The target is a DUF3226 domain-containing protein from Chroococcidiopsis.

Target sequence: MPARPTQISKPKLLIGEGSEEILFFNALLSQLNITDVQVLEYGGKPGLGRFLKTLPQISGYREITSLGITRDADDSARSAFQSICSGLRNARLPVPNKLGEITTTTPQISILNISKNRTKS

Starting binder sequence: EEEEEEEEEDEEETEEERRRRKRFEKLLKELEEEAGNKKESERFYRMAAAASLLLYIMATSPEEKKLLKLFRKVAKKKLKRLEAQQ

Predicted complex (target, then binder):
């Protein structure tokens, strides 16, 4: 069977951790008739760093204008944010200063967690 | 650390906006029923709120931003109700 190549064909990327997020994102985009966002999966927390390193090498990446990154923050929102920032840094990609803030670069990069806010411990 | 969130606007709603809000309520309810229980239901609405905010941030169309703001409002309202049942 031929391998299914990953190609970027839309100007905005929304990436999520696993299949639950991907299915929901695609359903939401379809219902809202948003057609300029491509959803990609990085396949769990251990895969995020590798995914971000390979992402700029995927055909079509250079033409994107926005990159949105989500992660499940089971442990803590701060730890999840730092992990994504570390992955971006290692991939030599721009790093936002905080959750929900966009970078001033092209592509604009933003991060949000899927978590209950501010569970203090 | 803390994301700035827009306050809910309680200003006059058009009939078109009301119909869209009702549609979003129905969509979220249908998708929530697939989740099955209250614990999964809270995670579902957290995911919906986060996704809609991120899409709002990335949106370039004022119409698209308006739709996403409304959808997020519906999702957050339900989430707050679920959290209050604690």
């Amino acid at each position: 069977m031929p391998a299914r190549p990953t190609q970027i064909s839309k100007p905005k990327l929304l990436i999520g951790e696993g299949s639950e997020e991907i299915l929901f994102f695609n359903a939401l985009l379809s219902q809202l008739n948003i057609t300029d966002v491509q959803v990609l999966e990085y396949g769990g927390k251990p895969g995020l760093g590798r995914f971000l390193k390979t992402l700029p090498q995927i055909s079509g990446y250079r033409e994107i204008t926005s990159l949105g990154i989500t992660r499940d923050a089971d442990d803590s929102a701060r730890s999840a944010f730092q992990s994504i920032c570390s992955g971006l840094r290692n991939a030599r990609l721009p790093v936002p200063n905080k959750l929900g803030e966009i970078t001033t670069t092209t592509p604009q990069i933003s991060i949000l967690n899927i978590s209950k806010n501010r569970t203090k411990s | 650390e803390e994301e700035e969130e827009e306050e809910e606007e309680d200003e006059e709603e058009t009939e078109e906006e009301r119909r869209r809000r009702k549609r979003f309520e129905k969509l979220l309810k249908e998708l929530e029923e697939e989740a099955g229980n209250k614990k999964e239901s809270e995670r579902f609405y957290r995911m919906a709120a986060a996704a809609s905010l991120l899409l709002y941030i990335m949106a370039t169309s004022p119409e698209e931003k308006k739709l996403l703001k409304l959808f997020r409002k519906v999702a957050k309202k339900k989430l707050k109700r679920l959290e209050a049942q604690q």

All structures and binding outcomes here are computed predictions, with no experimental measurements behind them.

## Candidate 1

The binder changes F24L, A50P, L53Y and E64F are predicted to destabilize the complex greatly. In the starting design, binder F24, L53 and E64 rest against target L32, L112 and I34, respectively. The candidate cannot be placed reliably, so its contacts are unknown. A plausible culprit is the proline, which removes a backbone hydrogen bond in the middle of helix 2, the main binding helix. The starting design remains the parent sequence, on which further changes are made.

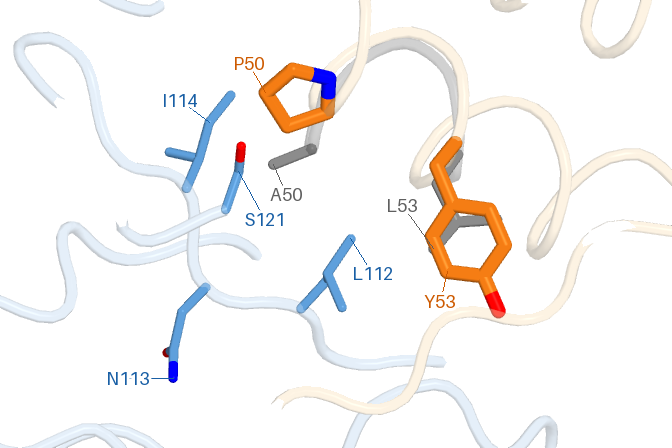
A50P and L53Y near target L112, N113 and I114, with old side chains gray, new ones orange and target residues blue. In every panel, a dashed line is a polar contact in that particular model; the text follows the consensus of the predictions, so the two can differ.

## Candidate 2

With R43D, A48I and L54V, predicted affinity decreases. Binder R43, in helix 2, forms salt bridges with target E20, E21 and D72; aspartate loses them and is probably repelled by this acidic cluster. Binder I48 still meets target F24, while V54 trades target G68 and S110 for T70, and the binder shifts. The charge reversal is the likeliest cause, though it is not tested alone. None of the changes is kept.

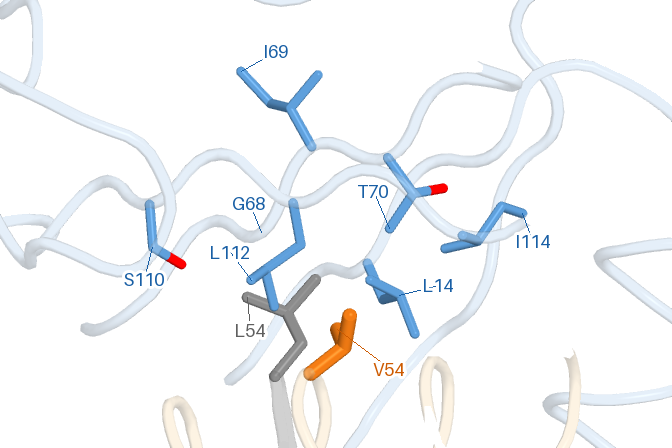
L54V among target L14, G68, T70, S110 and L112.

## Candidate 3

E3D and E83Q leave predicted affinity about the same. Binder loop position 3 has no lasting contact with either side chain. In helix 3, Q83 gives up the contact that E83 makes with target K116, suggesting that it contributes little. The parent sequence stays as it is.

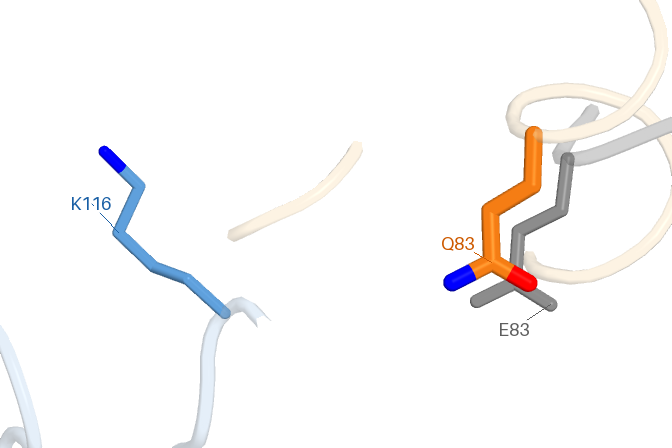
E83Q and target K116.

## Candidate 4

Predicted affinity decreases sharply with A48I, F71D and E83R. Binder F71, in helix 3, lies against target L28, whereas aspartate only grazes target L32. Replacing an aromatic ring with a charge beside these leucines is probably costly. Binder I48 keeps target F24, R83 loses target K116, and binder L55 and M58 both lose target L14. The candidate is set aside.

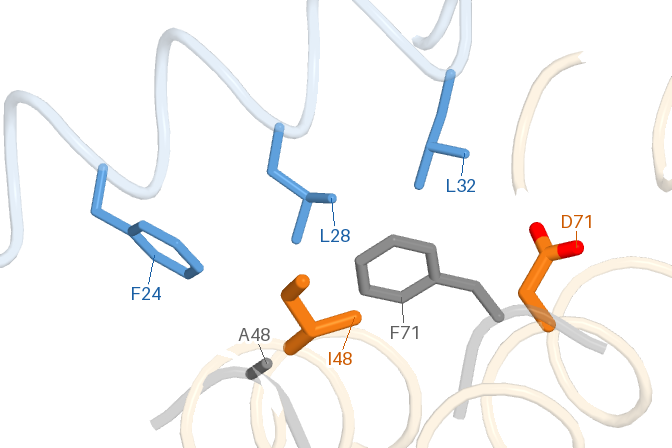
A48I and F71D with target F24, L28 and L32.

## Candidate 5

Together, A35F and L54M are predicted to stabilize the complex. Binder A35, in helix 1, makes no consistent contact, but phenylalanine reaches target L23, F24 and A27. In helix 2, M54 keeps target G68 and L112 while exchanging L14 and S110 for T70 and I111. Covering more of the hydrophobic target helix plausibly drives the gain, although the two changes are not separated. This candidate becomes the parent sequence.

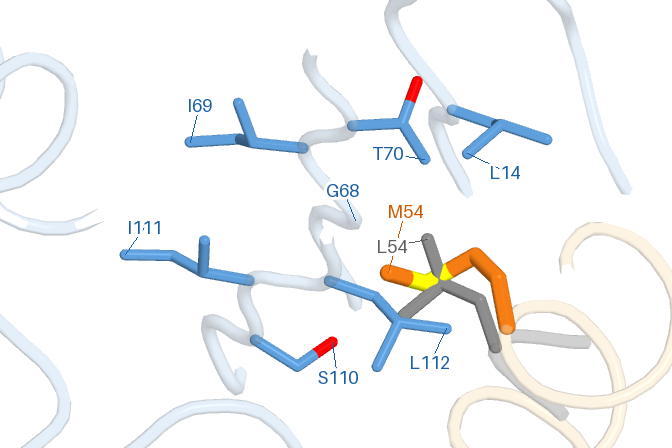
L54M against target L14, G68, T70, S110, I111 and L112.

## Candidate 6

R23H, F35L and A51P bring a large decrease in predicted affinity. Binder position 23 only brushes target Q31 before and after. Binder L35 holds target L23 and F24 but loses A27, and P51 holds target F25 but loses F24. These losses look modest for such a drop, so strain from a proline inside helix 2 may contribute. All three changes are dropped.

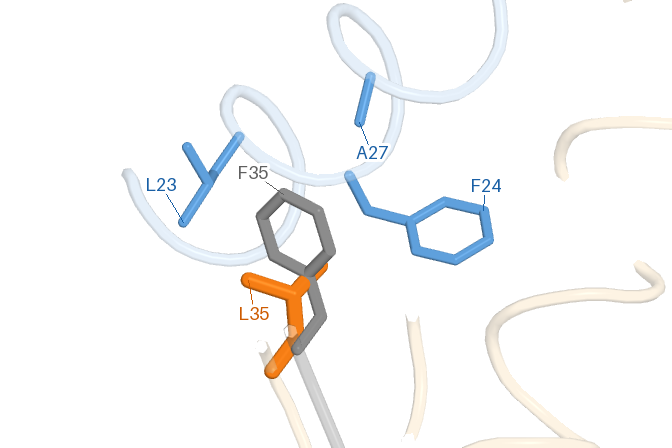
F35L beside target L23, F24 and A27.

## Candidate 7

Predicted affinity increases with K39I, F44A, M47L and A50V. Binder loop residue K39 has no stable partner, whereas isoleucine settles against target E20 and F24. In helix 2, L47 adds target F25 and I114 to its contact with F24, and V50 turns a glancing approach into packing against target L112 and I114. Binder A44 still touches target F24 despite losing the ring. Broader hydrophobic coverage probably explains the gain, and all four changes enter the parent sequence.

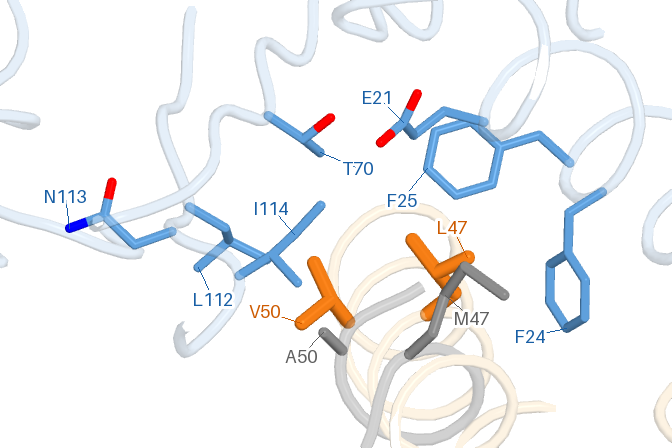
M47L and A50V with target F24, F25, L112 and I114.

## Candidate 8

The combination of K38M, A44V, A59L and E64D is predicted to destabilize the complex severely. The binder adopts a different pose, in which V44 has left target F24 and L59 lies on target G100 and I102. Binder M38 and D64 find no regular partners. Extra bulk at position 44 or 59 may be incompatible with the earlier fit, and the new contacts do not appear to compensate. The parent sequence is retained.

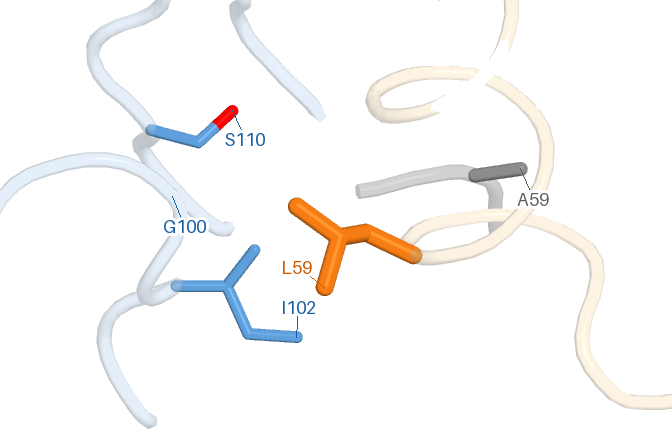
A59L near target G100, I102 and S110, with the old binder overlaid on the new pose.

## Candidate 9

With R43W, L47V and M58L, predicted affinity decreases steeply. Binder W43 lies against target E20 and E21 but cannot replace arginine's salt bridges, and the shorter V47 loses target F25. At the end of helix 2, L58 preserves the backbone hydrogen bond to target K12 but lacks methionine's packing against target K12, L13 and S66. Any of these losses could matter, and no change is carried forward.

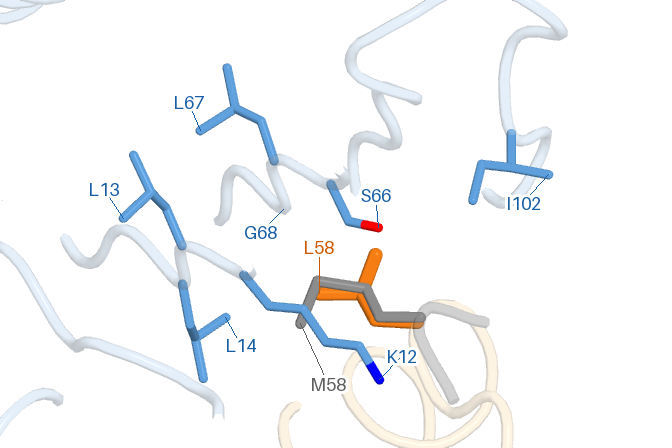
M58L among target K12, L13, L14 and S66.

## Candidate 10

E30A, E40Q and A59L are predicted to destabilize the complex greatly, and no dependable binding arrangement emerges. In the parent sequence, binder E30 and A59 only skim target Q31 and K12, respectively, and E40 has no persistent contact, so the contacts do not explain the result. A59L also appears in candidate 8, which raises the suspicion that this loop position tolerates bulk poorly. The changes are discarded.

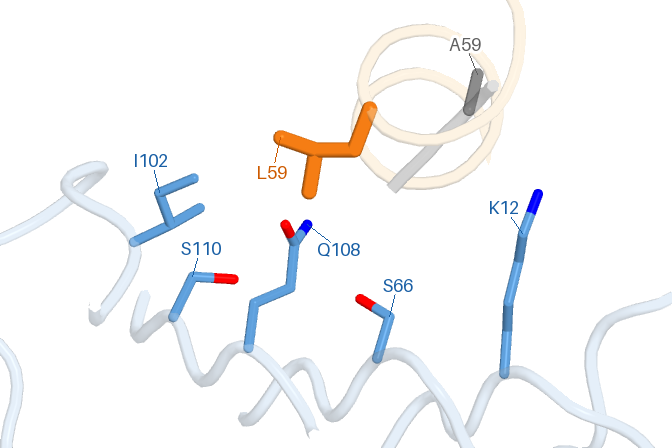
A59L near target K12, S66 and I102, with the candidate overlaid on the earlier design's pose.

## Candidate 11

A large decrease in predicted affinity follows E34D, V50E and M58L. Binder E50 keeps target I114 but loses L112, and its charge probably suits this hydrophobic strand poorly. Binder L58 again lacks methionine's packing, although it now meets target G68, and D34 loses a faint contact with target A27. The parent sequence is unchanged.

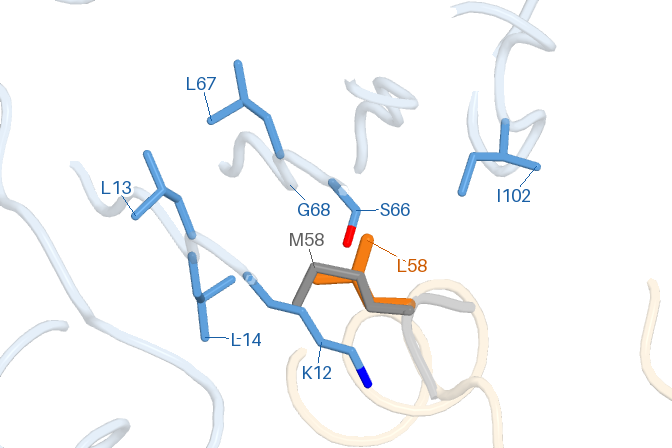
M58L with target K12, L13, S66 and G68.

## Candidate 12

Predicted affinity decreases sharply with L31F, F35Q, T60Q and F71L. Binder F31 retains target F24 but loses A27 and L28, while polar Q35 lets go of target L23, F24 and A27. Binder L71 keeps target L32 but loses L28, and position 60 stays marginal. Poorer coverage of the target helix is the likely cause, despite some new packing by binder F24 and L27. The candidate is not kept.

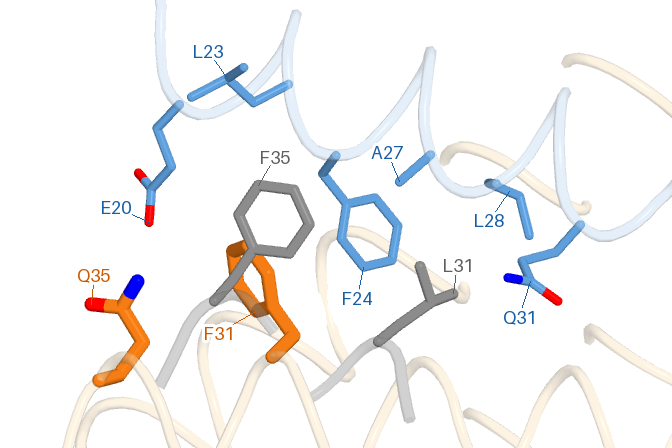
L31F and F35Q facing target L23, F24, A27 and L28.

## Candidate 13

L27I, R46N and S52A are predicted to stabilize the complex. Where binder R46 simply rests on target S115, asparagine forms a hydrogen bond to that residue's backbone. In helix 1, I27 keeps target Q31 and loses L32, while nearby binder E30 gains a hydrogen bond to target Q31. Binder A52 has no sustained target contact, but alanine favors a helix more than serine does. The new hydrogen bonds or a steadier helix could be responsible, and all three changes join the parent sequence.

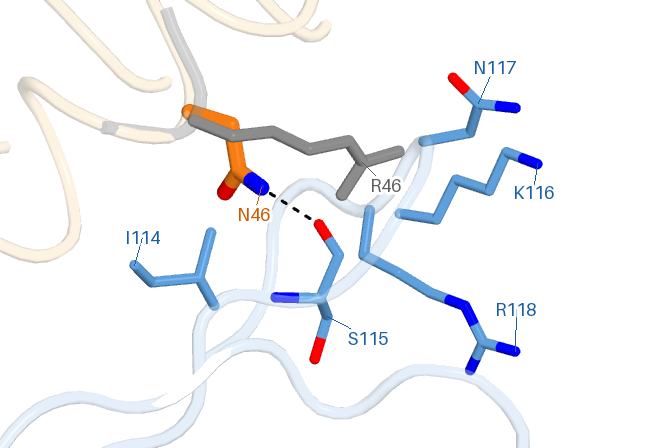
R46N beside target S115, K116, N117 and R118.

## Candidate 14

E34Q, E40A, N46R and M54A have little net effect on predicted affinity. Binder M54 spreads across target L14, G68, I69, S110, I111 and L112, of which alanine retains only L112. Meanwhile, the restored binder R46 hydrogen-bonds to the backbone of target S115 and K116, and binder positions 34 and 40 remain peripheral. Either methionine matters less than its contacts suggest, or gains elsewhere offset its removal. The parent sequence stands.

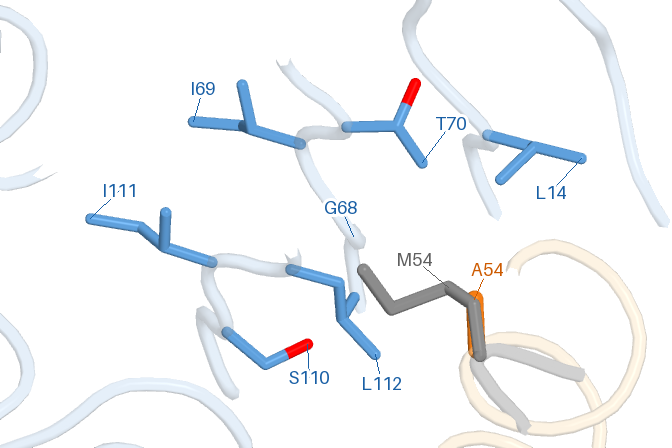
M54A over target L14, G68, I69, S110, I111 and L112.

## Candidate 15

R43N, M58K, F71Y and E83F are predicted to destabilize the complex severely. With no trustworthy placement of this candidate, only the old contacts offer clues. Binder N43 lacks the charge that pairs with target E20, E21 and D72, K58 would bring a positive charge near target K12, and Y71 would add a hydroxyl near target L28 and L32. Binder F83 replaces a glutamate that touches target R118. Their effects cannot be separated, and none is adopted.

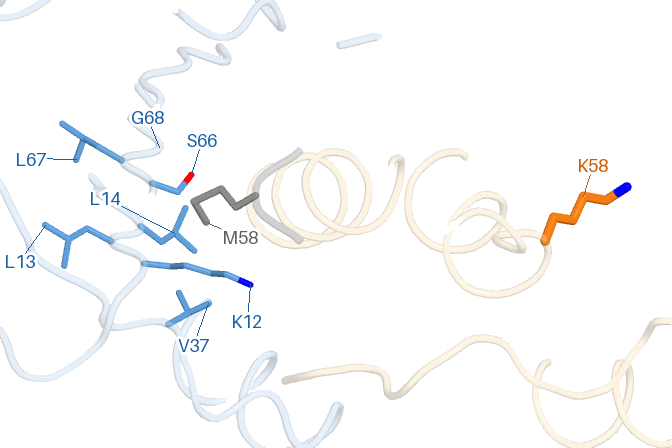
M58K near target K12, L13 and S66, with the candidate overlaid on the earlier design's pose.

## Candidate 16

Predicted affinity holds steady with T14N, L53R and L82W. Binder R53 lies against target L112 as leucine does, presumably using the hydrocarbon part of its side chain. Binder N14 stays out of the interface, and W82 merely grazes target N117. The parent sequence is left as it is.

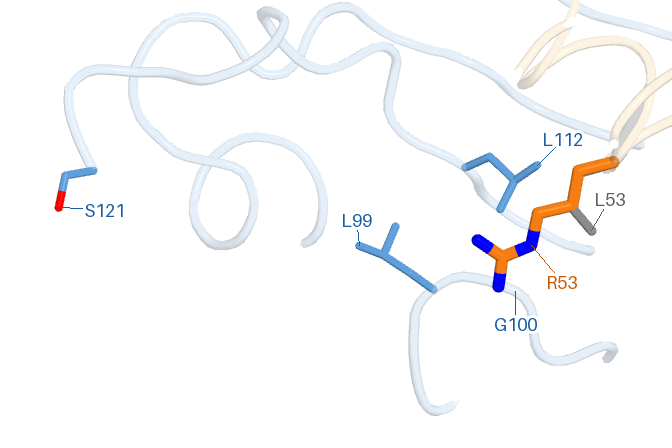
L53R with target L99, G100 and L112.

## Candidate 17

With E8D, I27V, A51G and A59S, predicted affinity decreases. Binder A51 sits against target F25, which glycine hardly reaches; losing the methyl group may both leave a gap and loosen helix 2. Binder A44 also loses target F24. The other changes look milder, since V27 keeps target Q31, S59 still skims target K12, and D8 remains uninvolved. None is retained.

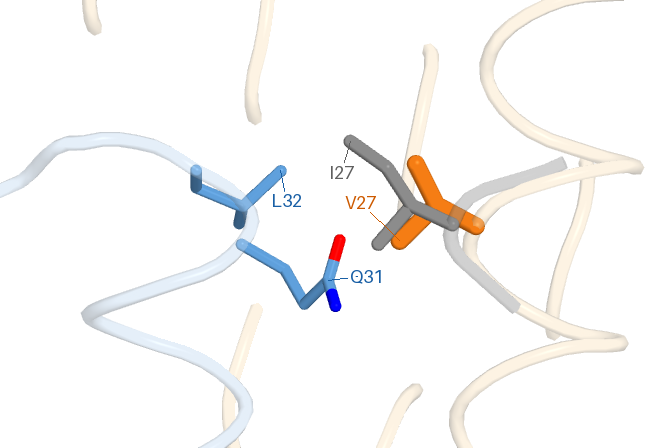
I27V beside target Q31 and L32.

## Candidate 18

E42Q, L53R and E83Q leave the predicted stability of the complex essentially unchanged. Binder Q42 gains a hydrogen bond to the backbone of target K116, Q83 loses its packing with target R118, and R53 again preserves contact with target L112. These effects may be small or may cancel. The parent sequence is kept.

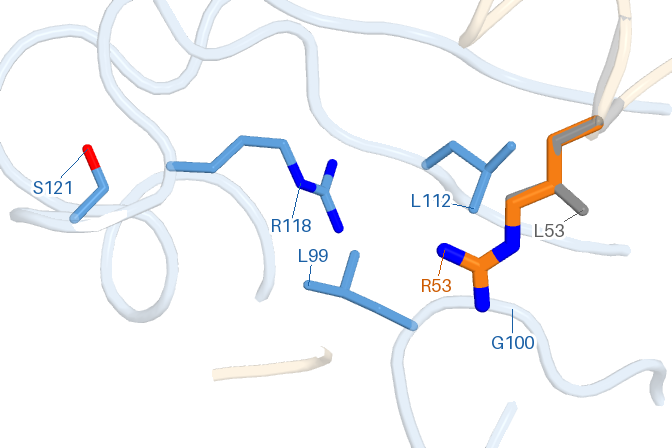
L53R near target G100, L112 and R118.

## Candidate 19

After E4A and E30R, predicted affinity is much the same. Binder position 4 does not engage the target, and R30 hydrogen-bonds to target Q31 just as E30 does. A glutamine amide can both donate and accept hydrogen bonds, which may explain why either charge serves. Neither change is taken up.

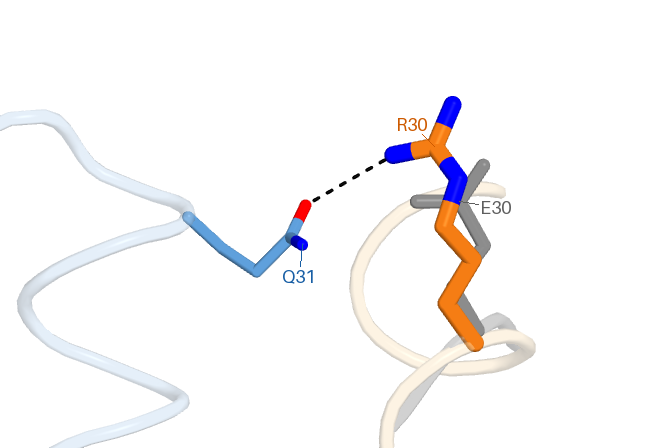
E30R and target Q31.

## What the predictions favor

The best design overall is candidate 13, whose predicted affinity is far higher than that of the starting binder. It carries L27I, A35F, K39I, F44A, R46N, M47L, A50V, S52A and L54M, and its interface is modelled with confidence.

Final binder sequence: EEEEEEEEEDEEETEEERRRRKRFEKILKELEEEFGNKIESERAYNLAAVAALMLYIMATSPEEKKLLKLFRKVAKKKLKRLEAQQ

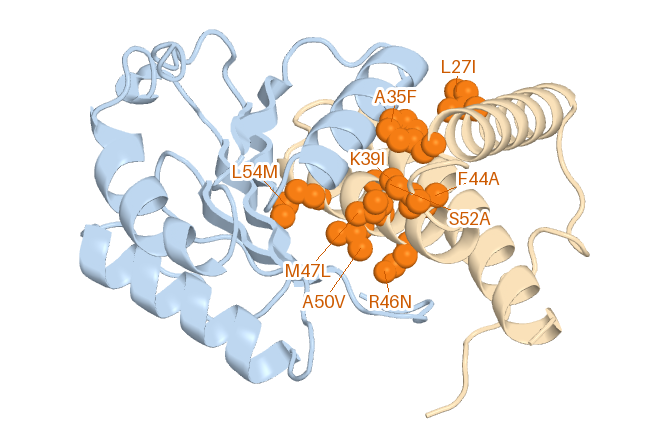
The final complex, with the target pale blue, the binder pale orange and side chains that differ from the start as orange spheres.

Because the changes come in groups, the preferences at single positions are inferences. Above all, the predictions favor hydrophobic coverage of the target helix from L23 to L32, supplied by binder L31, F35, I39, L47 and F71, with aromatic rings at 35 and 71. Small alanines at binder positions 44, 48 and 51 fit against target F24 and F25, while binder V50 and M54 extend the nonpolar surface onto the strands around target L112.

Near the ends of helix 2, the predictions favor arginine at 43 for the acidic cluster of target E20, E21 and D72, and flexible methionine at 58 beside target K12, L13 and S66. Binder positions 30 and 46 suit side chains that can hydrogen-bond to target Q31 and the S115 backbone, respectively. Binder positions 53 and 83, and possibly 54, allow more variety.

The changes to avoid in the binder are those that accompany lower predicted affinity: proline or glycine within helix 2, loss of the positive charge at 43, polar or charged residues at 35, 50 or 71, replacement of M58, and added bulk at 48 or 59.